Q: The target is the HicB-like antitoxin of toxin-antitoxin system domain-containing protein from Rhodospirillales: MHCTYPAVIETDDEGGFSAYFPDLPGCAAAGETVEACYADAGPALALHLRGMIADGEPLPPATTLHAVTPDPDVRVAAVLLVSADVSGKRTRINVTMDSAVLAAIDAVTTNRSAFLADAAMEALKRRSSA

The starting nanobody, numbered sequentially along its chain, is: DVQLVESGGGLVQAGGSLRVSCAASGRTFSIFTMGWFRQAPGKEREFVAAINWHDGTTYYADSVKGRFTISRDSAKNTVYLQMNSLKPEDTAVYYCAAITYYIYKLSDNEDDYNYWGQGTQVTVSS

Predicted starting complex, target first:
Amino acid sequence: MHCTYPAVIETDDEGGFSAYFPDLPGCAAAGETVEACYADAGPALALHLRGMIADGEPLPPATTLHAVTPDPDVRVAAVLLVSADVSGKRTRINVTMDSAVLAAIDAVTTNRSAFLADAAMEALKRRSSA
Amino acid sequence: DVQLVESGGGLVQAGGSLRVSCAASGRTFSIFTMGWFRQAPGKEREFVAAINWHDGTTYYADSVKGRFTISRDSAKNTVYLQMNSLKPEDTAVYYCAAITYYIYKLSDNEDDYNYWGQGTQVTVSS
Repeated sequence: MHCTYPAVIETDDEGGFSAYFPDLPGCAAAGETVEACYADAGPALALHLRGMIADGEPLPPATTLHAVTPDPDVRVAAVLLVSADVSGKRTRINVTMDSAVLAAIDAVTTNRSAFLADAAMEALKRRSSA
Repeated sequence: DVQLVESGGGLVQAGGSLRVSCAASGRTFSIFTMGWFRQAPGKEREFVAAINWHDGTTYYADSVKGRFTISRDSAKNTVYLQMNSLKPEDTAVYYCAAITYYIYKLSDNEDDYNYWGQGTQVTVSS
């Protein structure tokens, strides 16, 4: 599923750039430059939309770019479209795991596939500051 | 880097109120979430409250919900924790923490927070 939403890249006197999505509260990105912030915005959008889908939340309609009205109190560097590819279908895969780890998984769940999918999503949500 | 400095801790009687502050400096554009944690003597550090840096949405631990309010200064560099109806069990060192990378929802897991302040002591006497 291919999704496109407008983003507003803003800056302040302390330097650096951040992006937000008017249609997606909580989805944000950052960077040292406009270009770095934009490069960060795609992955952030994909993660946000996947999280909404996993939670069963409907995806909002995208505001058209020309209809975006940035807060007059912010210093706008750019208003642009950001796209993400968010697959909604599940694909069967085969994996090999340490048998002791698999036994530990079985001790806490009756659905290995759901457990592993949830663990992978948790890992994908995390990012380091380095 | 981001640096966090807490202030406003002190001694207060049960039933009273206190506001602690956290001033952020450095690369503050990179902050996505600010949170408060606390640690009482001999106990594990526990989540108190979090706020989304951009949209101001908030999340609270059940033990403080309705009594504590997290908020952000419109100047964007200071976060507050207003603590009302204080109880002796609220006695702890309160830590400000930040997440400087994207995360889908507000987190109550201390392992997600990659910057921490030094803490401010809050003591509630009975």

A: All structures and outcomes here are computed predictions, not measurements.

Q: What does Y104→R do in the binder's CDR3?

A: The tyrosine lies against target H48, G51, M52 and K125, hydrogen-bonding to D55 and the backbone of G51 and M52. The variant ranks lower. It has no reliable pose, so contacts cannot say why.

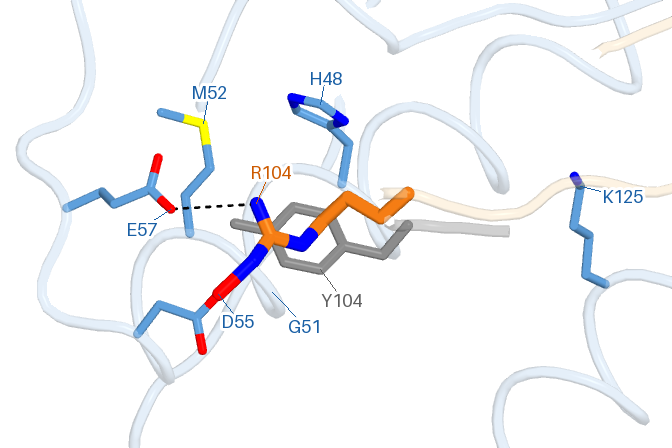
Y104→R, with the old side chain gray, the new one orange, and target residues including H48, M52 and D55 blue. In every panel, a dashed line is a polar contact in that particular model; the discussion ignores those that don't recur across predictions.

Q: And Y104→H?

A: This replaces the same tyrosine, and the modelled interaction gets much weaker. The binder's placement is uncertain, perhaps because histidine is too short to reach target D55.

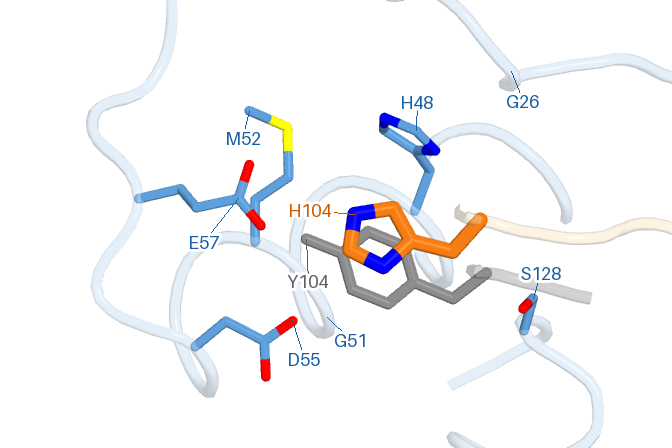
Y104→H with target H48, G51, M52 and D55.

Q: What about N52→F in CDR2?

A: The asparagine only grazes target G26. This variant ranks higher and becomes the running best. Phenylalanine rests on that glycine, though binder Y102 loses contact with target C27. A flat ring probably suits the backbone that glycine leaves exposed.

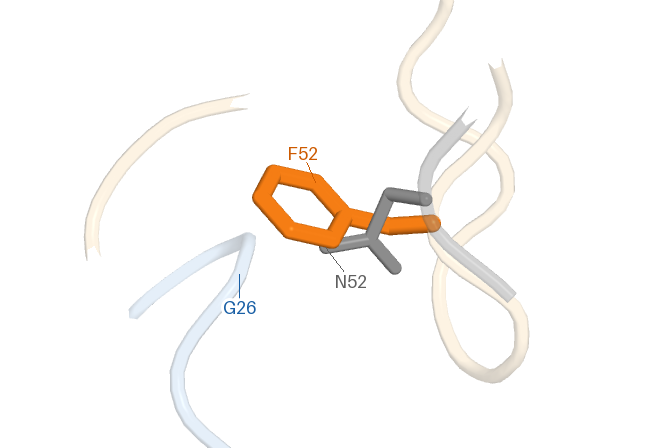
N52→F with target G26.

Q: How does G26→V fare in the binder's CDR1?

A: This glycine brushes target E14. With valine, the modelled interaction weakens. The new residue makes no lasting contact, and its branched side chain may restrict the loop's shape.

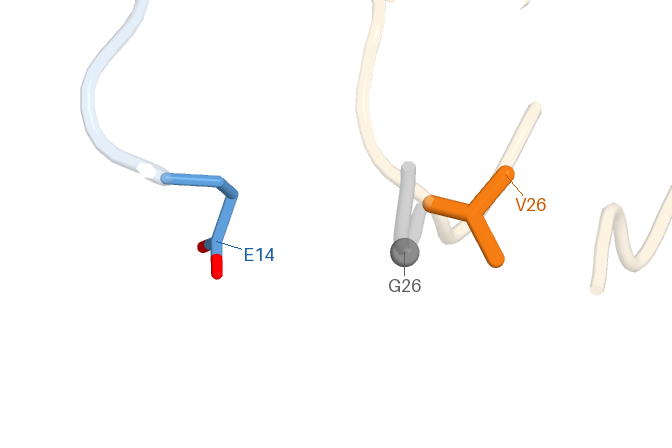
G26→V with target E14.

Q: What happens with T28→H/Y104→V?

A: Binder T28 lightly touches target D12 and E14, while Y104 holds the helix from H48 to D55. The pair ranks far lower, with no dependable pose. Valine cannot make tyrosine's side-chain hydrogen bonds, but neither change is tested alone.

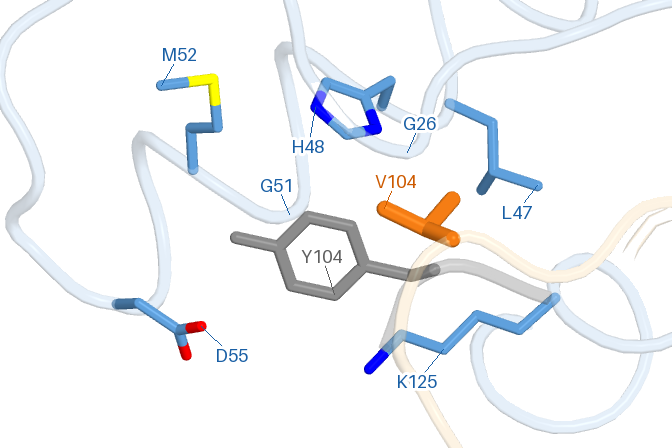
Y104→V, laid onto the earlier design's pose, with target H48, G51, M52 and D55.

Q: And Y102→L in CDR3?

A: The tyrosine sits against target L47 and H48 and hydrogen-bonds to H48. The modelled interaction becomes much weaker, and no convincing pose emerges. Leucine is hydrophobic but lacks the ring and hydroxyl, which this site may need.

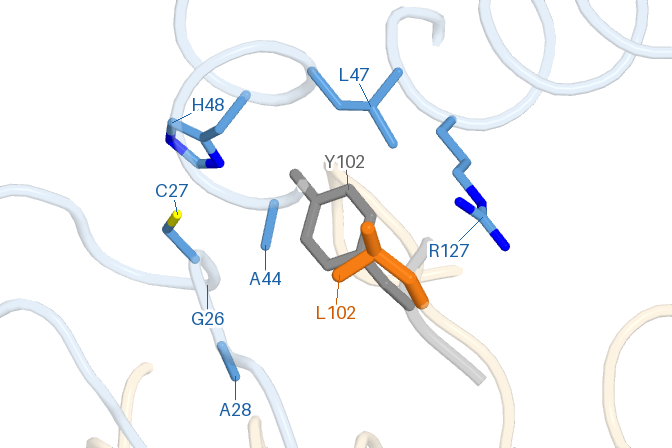
Y102→L with target A44, L47 and H48.

Q: What does Y104→N give?

A: It removes the tyrosine covering target H48, G51, M52, D55 and K125, and ranks far lower. The pose is unresolved. Asparagine can hydrogen-bond, but probably lacks the length to span this stretch of helix.

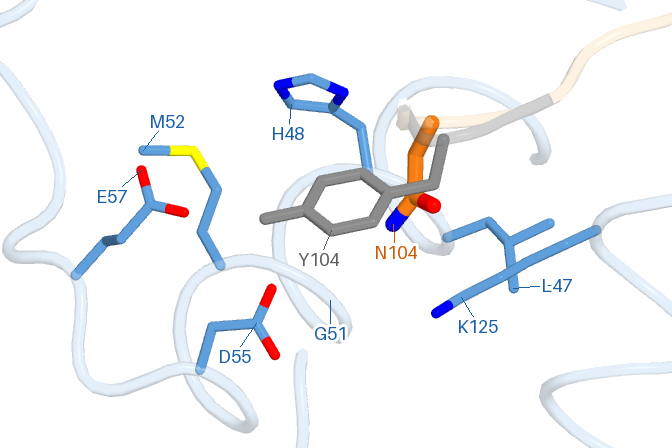
Y104→N with target H48, G51, M52 and D55.

Q: How about Y102→V?

A: Again the tyrosine on target L47 and H48 is replaced, and the variant ranks lower. Valine touches target A44 and L47 but loses H48, suggesting that hydrophobic contact alone is insufficient. The contacts don't explain why leucine fares worse still.

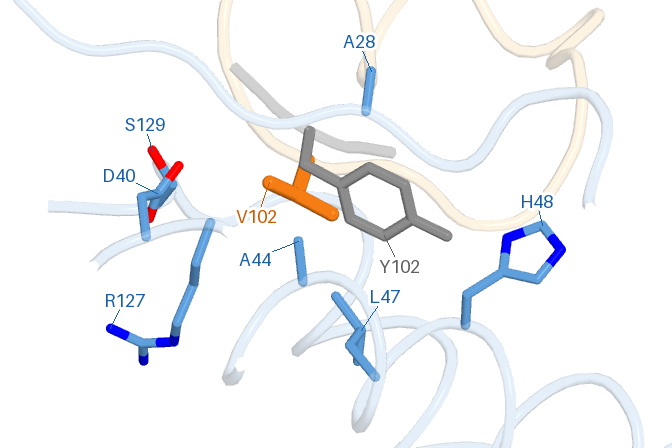
Y102→V with target A44, L47 and H48.

Q: What comes of F29→H/D112→N?

A: F29 in CDR1 lies on target G16, G31 and E32, and D112 in CDR3 forms a salt bridge with target R126. The modelled interaction gets weaker. Histidine keeps only G16, the salt bridge becomes a hydrogen bond, and binder Y104 leaves target K125. Either reduced packing or the lost charge could be responsible.

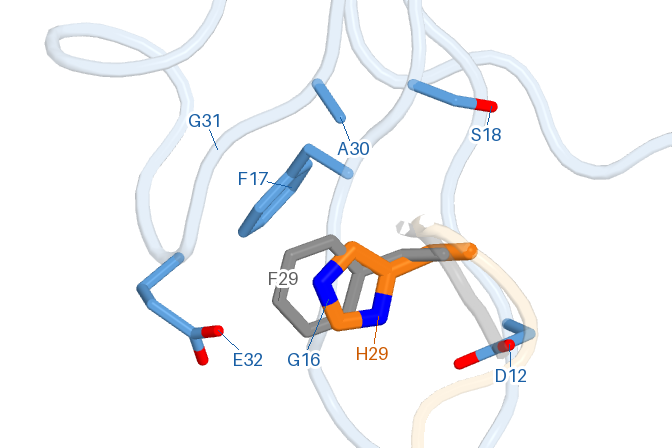
F29→H with target G16, G31 and E32.

Q: What about Y104→R, now with F52 present?

A: The tyrosine still packs along the target helix and hydrogen-bonds to G51, M52 and D55. This time the variant ranks higher, making it the running best. Arginine keeps contact with H48, G51 and M52 and forms salt bridges with D55 and E57, so its long stem and charged tip seem well matched here.

Elsewhere, binder F52 gains target P25, H54 hydrogen-bonds to target E10 and N77 to target D12, while F32 loses target A30. Only N52→F separates this from the earlier arginine variant, so F52 may steady a pose that arginine can use.

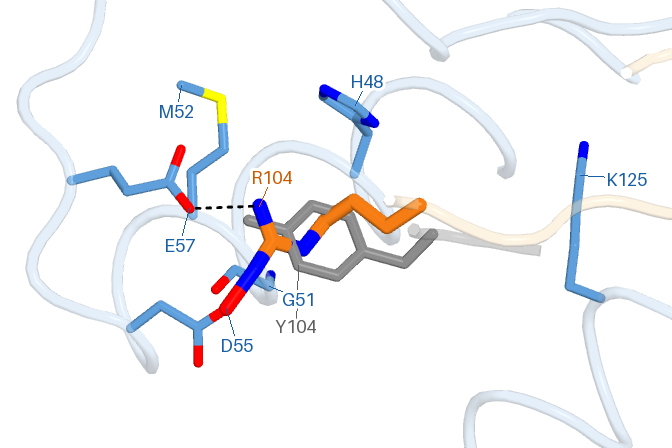
Y104→R with target H48, G51, M52, D55 and E57.

Q: And R27→V/F52→Y?

A: R27 in CDR1 forms a salt bridge with target E32, and F52 covers target P25 and G26. Together the changes rank lower. Tyrosine keeps both contacts while valine finds no stable partner, so the missing salt bridge is the likelier cause, though it isn't isolated.

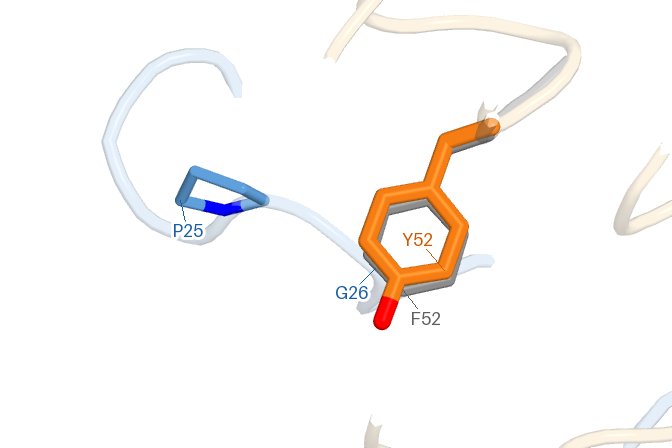
F52→Y with target P25 and G26.

Q: What does T100→W do in CDR3?

A: The threonine just reaches target S129. The modelled interaction weakens. Tryptophan only skims S129 and A130 at the target's end, and binder F29 loses target A30. The extra bulk may disturb nearby packing without finding a pocket.

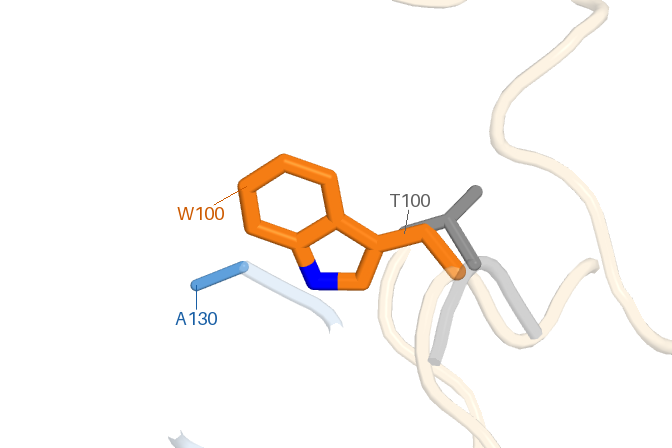
T100→W with target A130.

Q: How does S30→R/T57→V fare?

A: S30 in CDR1 has no regular partner, and T57 in CDR2 grazes target P25. The modelled interaction gets stronger, and both changes join the running best. Valine packs against P25, while arginine merely brushes target A130. Binder Y101 gains target S129, and H54 loses its bond to target E10. Nonpolar valine plausibly suits proline's ring, but the credit cannot be divided.

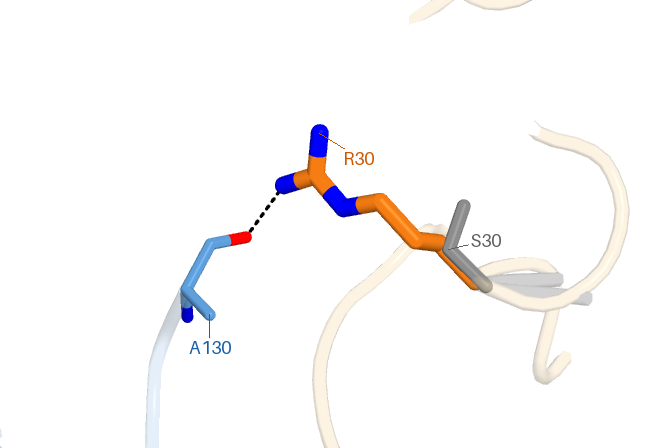
S30→R with target A130.

Q: What about T33→Q/Y101→G?

A: T33 in CDR1 makes no consistent contact, and Y101 in CDR3 leans on target S129. The pair ranks higher and is carried forward. Neither new residue holds the target, but binder F32 regains target A30 while F29 loses target E32. The contacts offer no clear explanation; the loops may simply settle differently.

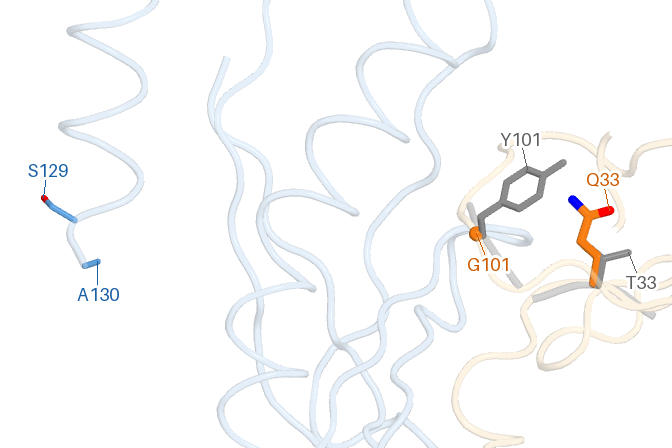
Y101→G and T33→Q with target S129 and A130.

Q: And G26→L/F32→L, both in CDR1?

A: Binder G26 now hydrogen-bonds through its backbone to target E14, and F32 covers target A28, A29 and A30. The variant ranks far lower and has no trustworthy pose. Losing glycine's flexibility, the ring over those alanines, or both could account for it.

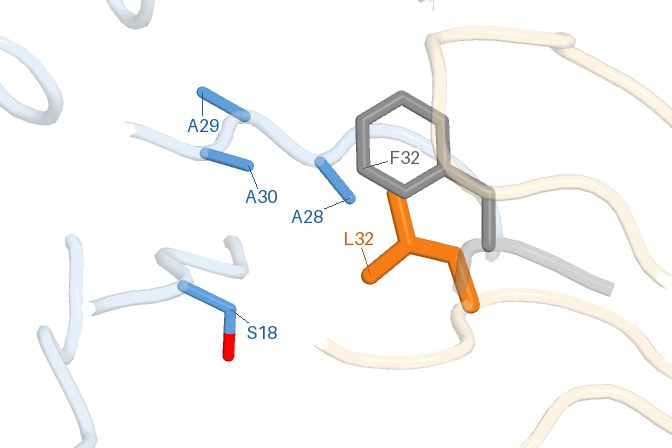
F32→L with target S18, A28, A29 and A30.

Q: What happens with F29→L/F52→Y?

A: Binder F29 nestles against target G16, F17, A30 and G31, and F52 against P25 and G26. The modelled interaction gets much weaker. Tyrosine retains its partners, but leucine moves to target E10, T11, D12 and S18. Binder R30 gains a salt bridge with target E32, while F32 loses A30. This shift suggests F29's ring positions CDR1, though the tyrosine may contribute.

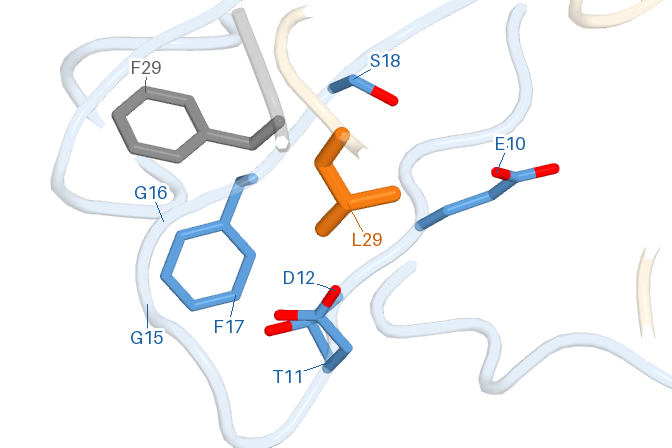
F29→L with target E10, T11, D12 and S18.

Q: And W53→V/H54→L in CDR2?

A: W53 has no persistent contact, while H54 hydrogen-bonds to target S18 and touches Y20. This variant ranks higher and becomes the running best. Valine stays off the target, leucine packs on S18 and Y20, and binder F29's backbone now hydrogen-bonds to S18. Leucine may suit Y20's ring, though removing the tryptophan could also help.

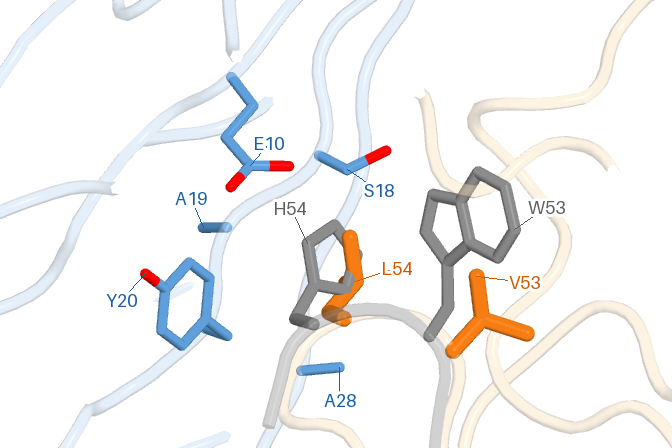
H54→L and W53→V with target S18, A19 and Y20.

Q: Which design is best overall?

A: That last one, which ranks far higher than the start and has a confidently predicted interface. It carries S30→R/T33→Q/N52→F/W53→V/H54→L/T57→V/Y101→G/Y104→R.

Its sequence is: DVQLVESGGGLVQAGGSLRVSCAASGRTFRIFQMGWFRQAPGKEREFVAAIFVLDGVTYYADSVKGRFTISRDSAKNTVYLQMNSLKPEDTAVYYCAAITGYIRKLSDNEDDYNYWGQGTQVTVSS

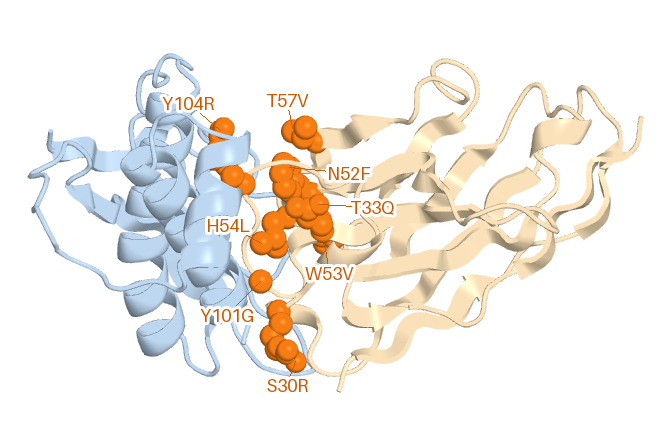
The final complex, with the target pale blue, the binder pale orange and side chains that differ from the start as orange spheres.

Q: What does this target want from a binder?

A: The predictions favor aromatic rings over its small residues: binder F29 on target G16, F17, A30 and G31, F32 on A28 to A30, and F52 on P25 and G26. Nonpolar L54 and V57 extend that coverage to target Y20 and P25, although each arrives with a second change.

Along the target helix, they favor tyrosine at binder 102, bonded to H48, and a long side chain at 104, with arginine preferred once F52 is present. Positive charges meet the target's acidic residues: binder R104 pairs with D55 and E57, K105 with D55, R27 with E32, and framework K76 with E10.

They disfavor shorter side chains at 102 and 104, replacing the binder's G26, and tryptophan at 100. Giving up R27, F29 or F32 also looks risky, though that evidence comes only from paired changes.